# Nanobody substitutions against XisI from Nostoc

Target, the XisI protein (possibly one domain of it): MDRVDRYRQNVRDFLENFAADDPEAQLIFDNERDRYLVMHNGWRGEYRIYGCAMQLDLIEGKVWIQHNSTEIFIDRELIGRGVAPQDIVLGFRSPSVRERLAAALLKDVGNKP

Starting nanobody, numbered sequentially rather than by an antibody scheme: EVQLLESGGGLVQAGDSLRLSCAASGRSLRYYSRGWFRQAPGKEREFVAAISYNGVNTYYADSVKGRFTISRDNAKNTVYLQMNSLKPEDTAIYYCAATRWAWRTDDEFGRLAEYWGQGTQVTVSS

The two are predicted to dock like this:
Amino acid sequence: MDRVDRYRQNVRDFLENFAADDPEAQLIFDNERDRYLVMHNGWRGEYRIYGCAMQLDLIEGKVWIQHNSTEIFIDRELIGRGVAPQDIVLGFRSPSVRERLAAALLKDVGNKP
Amino acid sequence: EVQLLESGGGLVQAGDSLRLSCAASGRSLRYYSRGWFRQAPGKEREFVAAISYNGVNTYYADSVKGRFTISRDNAKNTVYLQMNSLKPEDTAIYYCAATRWAWRTDDEFGRLAEYWGQGTQVTVSS
């Protein structure tokens, strides 16, 4: 299994484990376009519970965290499953913020932990 | 389906310790933040402590910092509250709660909680 196929499996396994045995957590996997979502779809009395819990994409061999409305540290979970840290992209951040984070990491390597 | 059950409450003297447990059944709550709230007679339910799903972050109300410790054991699907140096003002029904939603404040945890226990009484006599 090549690296990108392993990442697909890691993403699916993570989301499946999150949604396991919960009928209000709906998995939506587009394997052709590498879009992997968990949707909240339910009710609390008269309150509609509907929205994206997490969206993970594979884009150009990297795992993009596009949305996270949960308390889960998705990056840490993916790393623990074997996704290389450099292959994780914080897609929920703007491109300019991602550039500043990359620059801050370069300074952090030279300055402190 | 999912049920939370608190245990370990009782009557103790000021200065004593108690350990509360909150066991979950039905399915694993490994991806949930777990927390403790308490409600004294005639008062609103208030936040006591919370622990993130992976145990890395813990949060405490100012009134219990340094005296209470929250921990979790995912293999047992259980969260614990170690309560040391108990005071009469700690007297309350203690409830555990769980959420997997992002929360920013103590009140948000309570509003976002998907599961609540039935409570266990802690009484601290002077």

All structures and binding outcomes here are predictions from modelled interfaces, not measurements.

## Step 1: Tyr31Lys

The starting nanobody served as the first template, the best design so far. Its Tyr31, in CDR1, lay against the target's helical residues Phe14, Asn17 and Phe18 and loop residue Ile72. After Tyr31Lys, the complex was predicted to hold about as well as before.

The pose shifted. Of those four partners the lysine kept only Phe18, but it hydrogen-bonded to that residue's backbone and formed a salt bridge with the target's Asp22. Polar gains may have offset the lost packing. The template kept tyrosine.

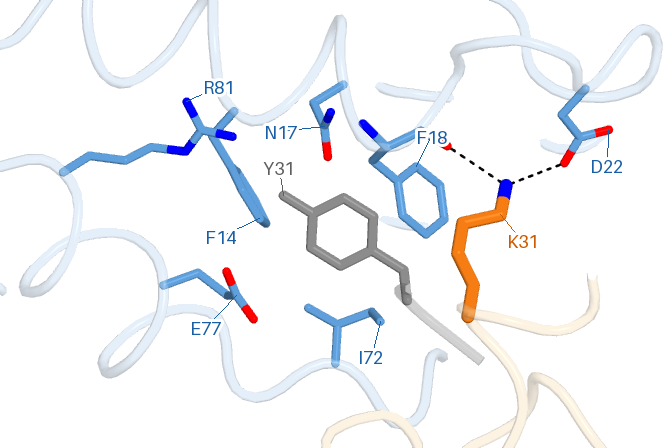
Tyr31Lys near the target's Phe14, Phe18, Asp22 and Ile72, with the old side chain gray, the new one orange and target residues blue. Throughout, dashed lines are the polar contacts of just the one model drawn; the text goes by what most predictions agree on, which may be fewer bonds.

## Step 2: Arg100Glu

Arg100, in CDR3, touched the target's Phe18, hydrogen-bonded to its backbone and formed a salt bridge with Asp22, while its main chain bonded to the target's Glu71. The model suggested that Arg100Glu severely hindered recognition.

No reliable pose emerged. Reversing the charge presumably turned attraction to Asp22 into repulsion, and the substitution was discarded.

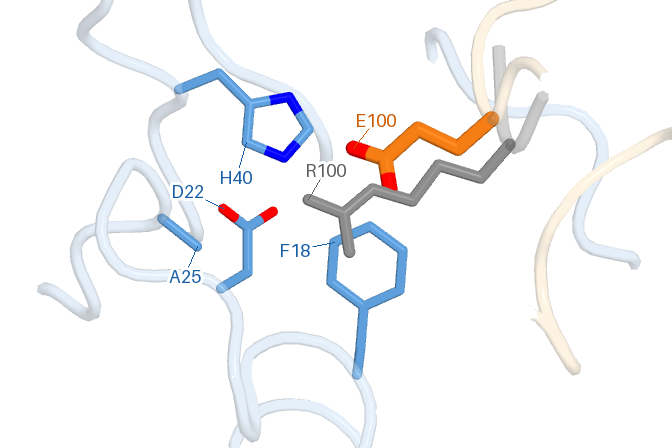
Arg100Glu with the target's Phe18, Asp22, Ala25 and His40.

## Step 3: Val56Pro

Val56, in CDR2, only grazed the target's Arg76. For Val56Pro, predicted affinity worsened.

This variant could not be placed with confidence, and so marginal a contact does not explain the loss. Proline restricts the backbone and removes an amide hydrogen, so it may have distorted CDR2. Valine stayed.

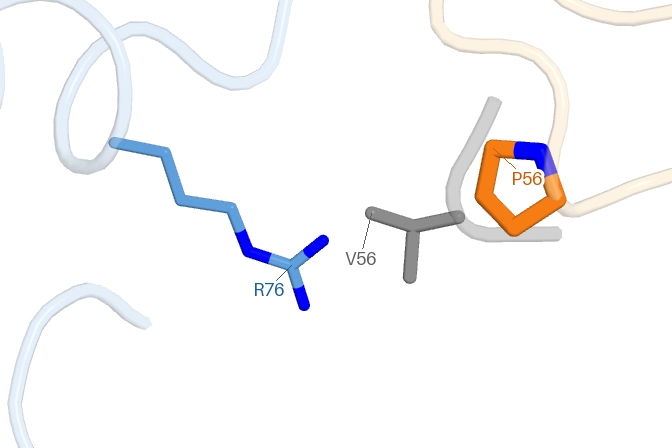
Val56Pro beside the target's Arg76.

## Step 4: Ser33Asp

Ser33, in CDR1, made only glancing contact with the target's Glu71. With Ser33Asp in place, predicted binding was about the same as for the template.

The aspartate rested against Glu71, bringing two negative charges together. Perhaps the added contact and the repulsion cancelled. The substitution was not adopted.

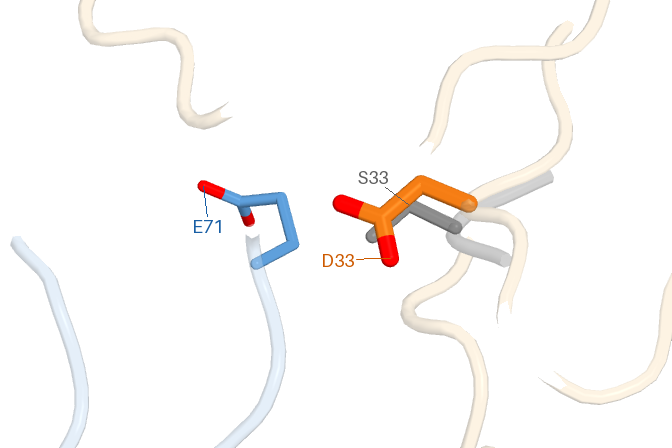
Ser33Asp beside the target's Glu71.

## Step 5: Tyr53Phe

Tyr53, in CDR2, leaned on the target's Glu71, Ile72 and Glu77, and hydrogen-bonded to both Glu77 and the backbone of Phe73. On introducing Tyr53Phe, the modelled complex weakened sharply.

There was no trustworthy pose to inspect. Phenylalanine lacks only the hydroxyl, however, which points to that group's hydrogen bonds as an anchor. Tyrosine was retained.

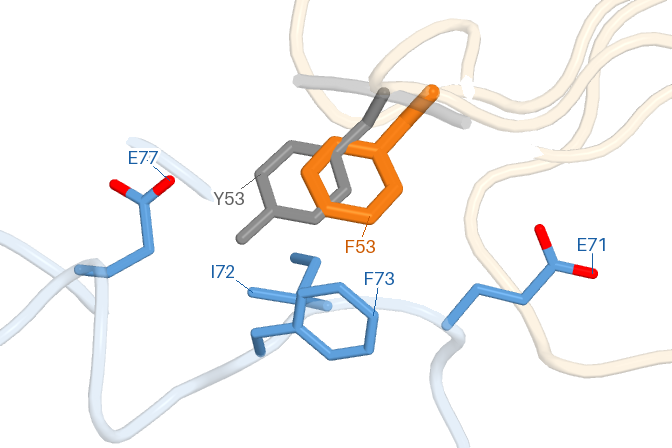
Tyr53Phe with the target's Glu71, Ile72, Phe73 and Glu77.

## Step 6: Arg100Lys

The template still had Arg100, engaging the target's Phe18 and Asp22, with a main-chain bond to Glu71. The model suggested that Arg100Lys enhanced recognition.

Lysine preserved the contacts with Phe18 and Asp22, including the hydrogen bond and salt bridge, though not the bond to Glu71. Elsewhere, the backbone of the nanobody's Leu112 gained a hydrogen bond to the target's Arg44. Less favorably, the nanobody's Arg27 lost its salt bridge to Asp22, and its Glu114 came near the target's Glu24. Given the glutamate result, the site seemed to need a positive charge, and the smaller ammonium group may have fitted better than a guanidinium. This variant became the template.

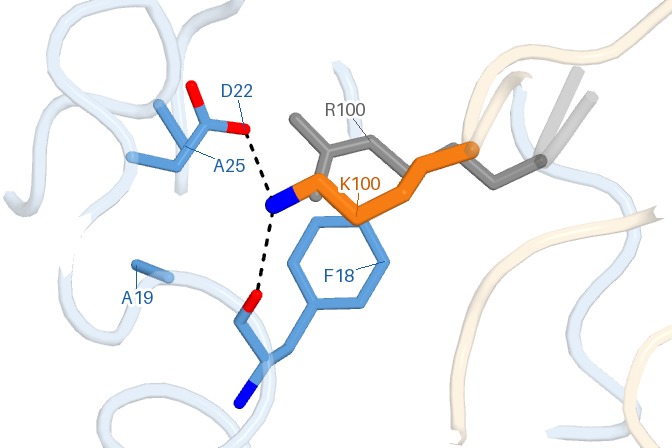
Arg100Lys with the target's Phe18, Ala19, Asp22 and Ala25.

## Step 7: Arg30Ser

Arg30, in CDR1, formed a salt bridge with the target's helical Glu77. Predicted affinity was maintained with Arg30Ser.

Serine made no persistent contact with the target, so the bridge apparently contributed little, as is common when water competes for both charges. The template kept arginine.

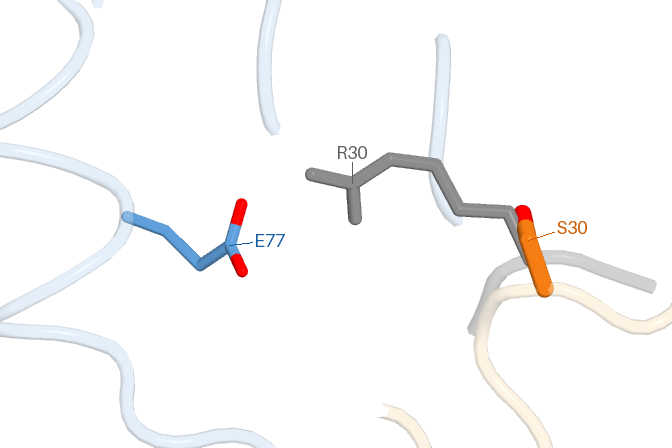
Arg30Ser near the target's Glu77.

## Step 8: Arg27Tyr

Arg27, also in CDR1, lay along the target's Asp21 and hydrogen-bonded to its backbone. With Arg27Tyr in place, computed binding stayed close to that of the template.

Tyrosine still touched Asp21 but lacked the hydrogen bond. Meanwhile the nanobody's Trp101 traded the target's Phe18, Ala53 and Thr70 for Ile49. The bond to Asp21 appeared dispensable, but with no gain the substitution was set aside.

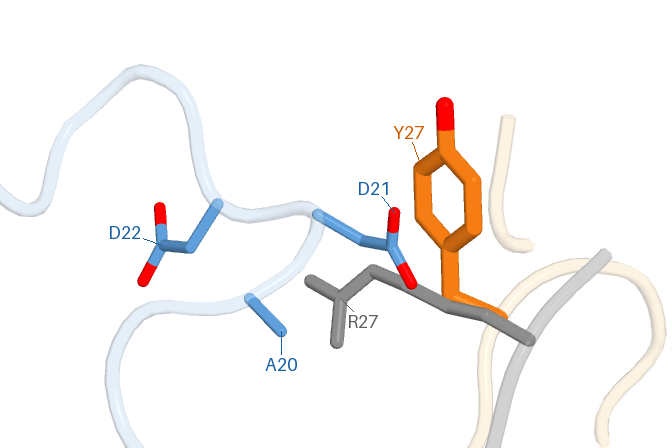
Arg27Tyr with the target's Ala20, Asp21 and Asp22.

## Step 9: Trp101Leu

Trp101, in CDR3, spread across the target's Phe18, Ala25, His40, Ala53 and Thr70. Owing to Trp101Leu, the predicted complex strengthened.

Leucine settled against just His40 and Ile49, both on target strands. Touching more residues need not mean fitting better: the rigid indole may have been crowded where a smaller, branched hydrophobic group sat comfortably. Leu101 joined Lys100 in the template.

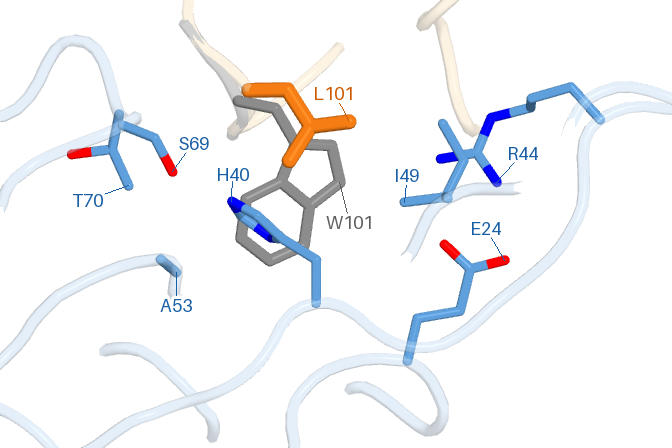
Trp101Leu with the target's His40, Ile49, Ala53 and Thr70.

## Step 10: Tyr53Phe

In this updated template, Tyr53 still contacted the target's Glu71, Ile72 and Glu77, with hydrogen bonds to Glu77 and the Phe73 backbone. The model suggested that Tyr53Phe greatly impaired recognition.

This time there was a pose to examine. The ring stayed against Glu71 and Ile72, but both hydrogen bonds vanished. The nanobody's Val56 also left the target's Phe73, while its Tyr31 picked up Glu77. Ring packing alone seemed insufficient, and the template stood.

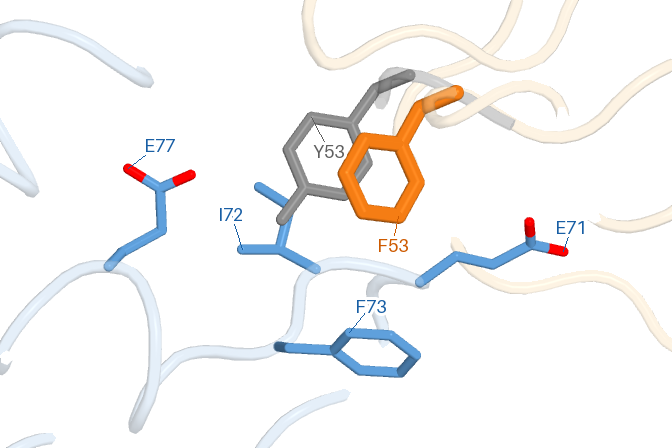
Tyr53Phe alongside the target's Glu71, Ile72, Phe73 and Glu77.

## Step 11: Tyr31Val

Tyr31 continued to cover the target's Phe14, Asn17, Phe18 and Ile72. Affinity was predicted to fall with Tyr31Val.

Valine reached only Phe18 and Ile72, and the nanobody's neighboring Arg30 lost its salt bridge to the target's Glu77. Since that bridge had looked expendable, reduced coverage was the likelier cause. Unlike lysine, valine offered no polar bonds in compensation. It was dropped.

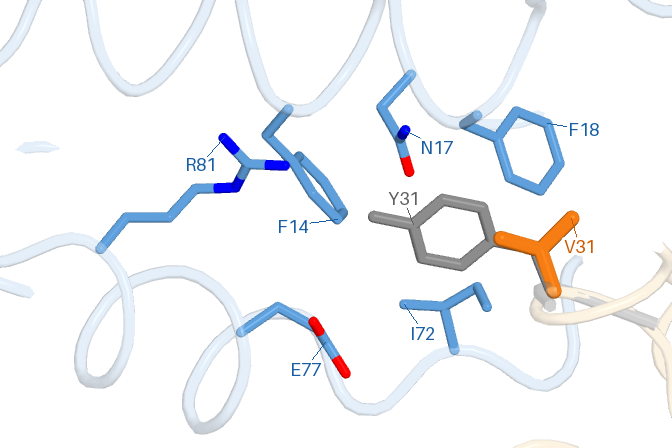
Tyr31Val with the target's Phe14, Asn17, Phe18 and Ile72.

## Step 12: Leu101Tyr

The nanobody's Leu101 rested on the target's His40 and Ile49. With Leu101Tyr in place, predicted binding was weaker than for the template.

Tyrosine kept both contacts and added a hydrogen bond to the target's Glu24. The nanobody's Lys100 gained packing against the target's Asp22, while its Glu114 lost contact with Arg44. These changes do not clearly explain the decline, but both aromatics had now fared worse than leucine, suggesting that a bulky ring fitted poorly. Leucine remained.

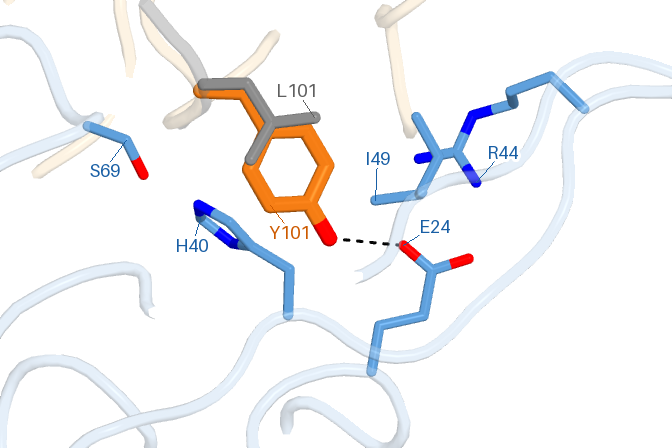
Leu101Tyr with the target's Glu24, His40, Arg44 and Ile49.

## Step 13: Glu114Gln

Glu114, late in CDR3, touched the target's Arg44 but also sat near the acidic loop residues Asp22 and Glu24. As a result of Glu114Gln, the modelled complex grew stronger.

Glutamine kept the Arg44 contact, lay against Glu24 and hydrogen-bonded to Asp22. An amide is nearly the size of a carboxylate, but is neutral and can donate hydrogen bonds, so it probably converted a repulsion into an attraction. Gln114 was carried forward with Lys100 and Leu101.

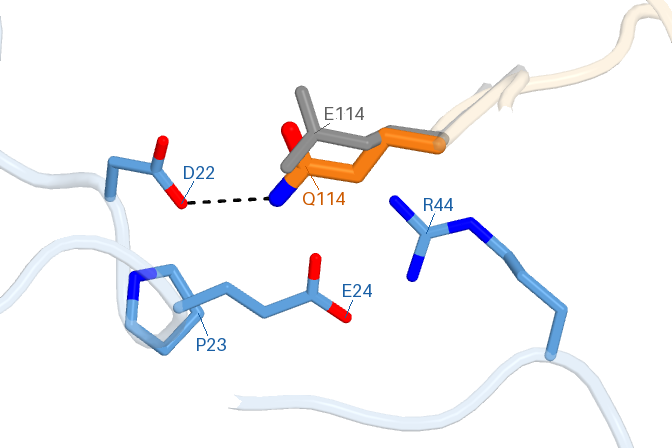
Glu114Gln with the target's Asp22, Glu24 and Arg44.

## Step 14: Gln114Tyr

The nanobody's Gln114 now linked the target's Asp22, Glu24 and Arg44. In the model, Gln114Tyr strongly hindered recognition.

Tyrosine touched only Arg44. The nanobody also lost Leu112's backbone bond to Arg44, Arg27's contact with Asp22 and Trp103's with Glu71. New contacts from its Ser33, Asn54 and Lys100 did not compensate. Removing the charge was evidently not enough: glutamine's size and its bond to Asp22 probably mattered too. It stayed in the template.

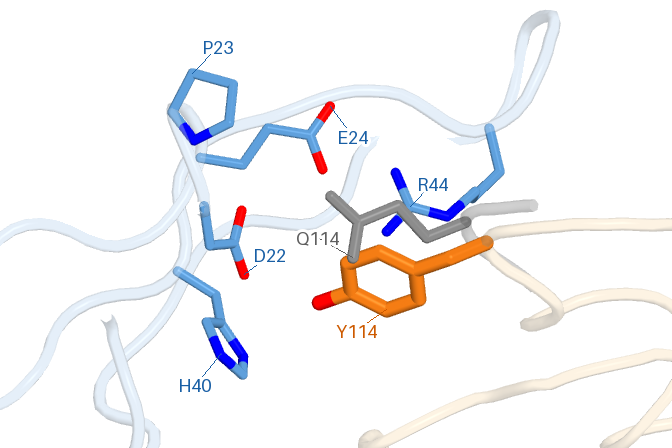
Gln114Tyr with the target's Asp22, Glu24, His40 and Arg44.

## Step 15: Tyr31Phe

The nanobody's Tyr31 again lay across the target's Phe14, Asn17, Phe18 and Ile72. Computed affinity was essentially unchanged by Tyr31Phe.

Phenylalanine reproduced all those contacts. In contrast to Tyr53, this tyrosine seemed to work through its ring, with little need for the hydroxyl. The template was left alone.

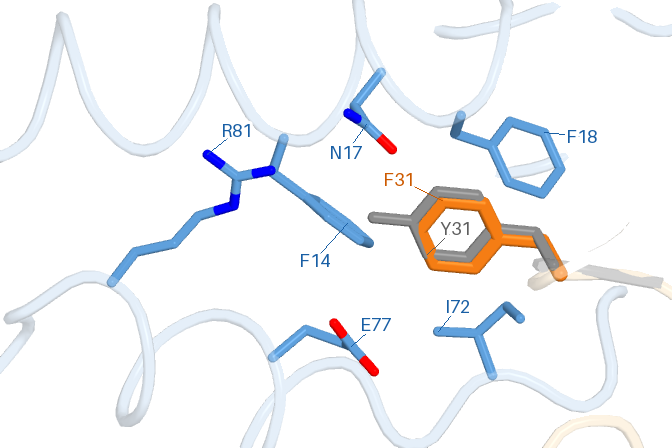
Tyr31Phe with the target's Phe14, Asn17, Phe18 and Ile72.

## Step 16: Thr105Ser

Thr105, in CDR3, had no lasting contact with the target. With Thr105Ser in place, expected binding roughly matched the template's.

Serine made none either, although the nanobody's Ala102 gained a contact with the target's Glu71. Losing a methyl group away from the interface probably mattered little. Threonine was kept.

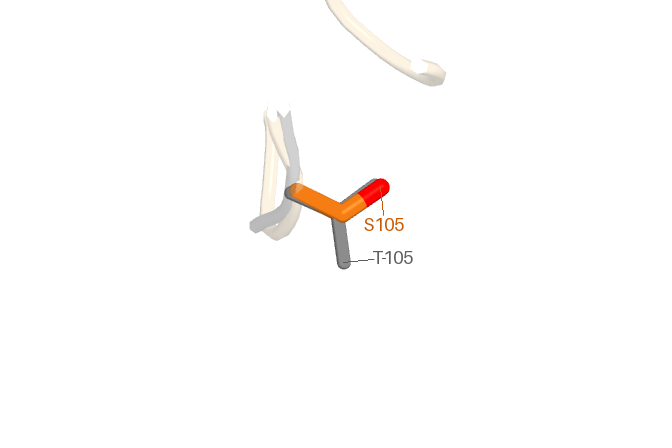
Thr105Ser, with no target residue close enough to be drawn.

## Step 17: Tyr53Phe

In the template that now included Gln114, Tyr53 sat against the target's Glu71 and Ile72 and hydrogen-bonded to Glu77 and the Phe73 backbone. Owing to Tyr53Phe, the predicted complex weakened greatly.

Again the ring contacts survived, the hydrogen bonds disappeared, and the nanobody's Val56 parted from Phe73. A large loss in every background tested argued that gains in CDR3 could not replace this hydroxyl. Tyrosine stayed.

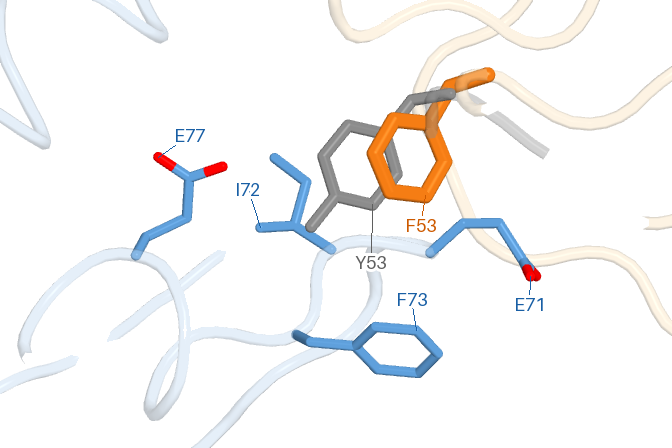
Tyr53Phe next to the target's Glu71, Ile72, Phe73 and Glu77.

## Step 18: Leu101Gly

Leu101 still contacted the target's His40 and Ile49. The model suggested that Leu101Gly badly compromised recognition.

Glycine lost both and merely brushed the target's Ser69. The nanobody's Val56 and Trp103 lost contact with Phe73 and Glu71, respectively, although its Tyr31 and Ser33 gained hydrogen bonds to Glu77 and Glu71. Removing the side chain probably left a gap and may have loosened CDR3. Leucine, intermediate between glycine and the aromatics, was retained.

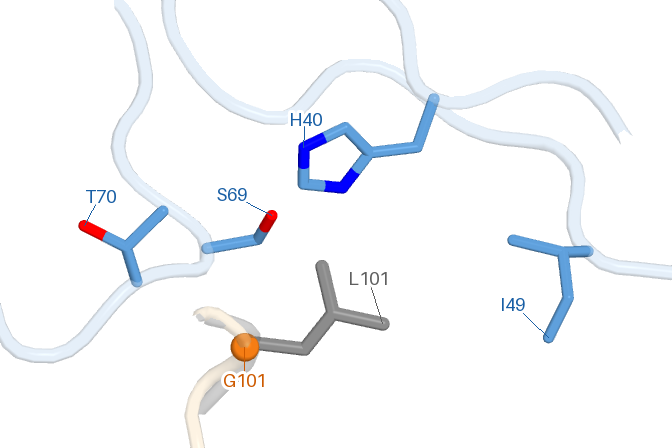
Leu101Gly with the target's His40, Ile49, Ser69 and Thr70.

## Arg100Lys + Trp101Leu + Glu114Gln

The best design overall carried these three CDR3 substitutions. It was predicted to bind far better than the starting nanobody, with a confidently modelled interface.

Final sequence: EVQLLESGGGLVQAGDSLRLSCAASGRSLRYYSRGWFRQAPGKEREFVAAISYNGVNTYYADSVKGRFTISRDNAKNTVYLQMNSLKPEDTAIYYCAATKLAWRTDDEFGRLAQYWGQGTQVTVSS

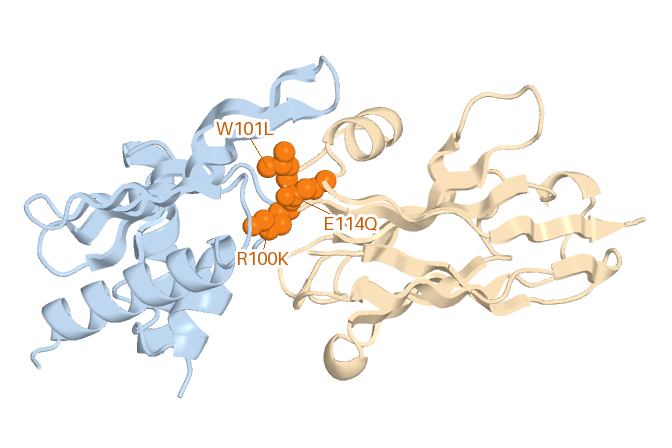
The whole final complex, with the target pale blue, the nanobody pale orange and the side chains that differ from the start as orange spheres.

## What XisI wants from a binder

The predictions favor a tyrosine at nanobody position 53, whose hydroxyl can bond to the target's Glu77 and Phe73 backbone. At position 31 they favor a ring, tyrosine or phenylalanine, over the target's Phe14, Asn17, Phe18 and Ile72, though lysine did about as well in a shifted pose.

In CDR3, they favor a positive charge at position 100, preferably lysine, facing the target's Asp22 and Phe18. Position 101 is best served by a medium-sized hydrophobic residue, here leucine, against the target's His40 and Ile49. Position 114 suits a neutral hydrogen-bond donor, here glutamine, among the target's Asp22, Glu24 and Arg44. Backbone bonds from the nanobody's Ala102 to Ser69, and from its Leu112 and Ala113 to Arg44, accompanied these contacts in the final model.

The predictions disfavor negative charge at nanobody positions 100 and 114, loss of the hydroxyl at 53, valine at 31, proline at 56, glycine or a bulky aromatic at 101, and tyrosine at 114. Positions 27, 30, 33 and 105 each tolerated the one substitution tried, with no clear predicted gain.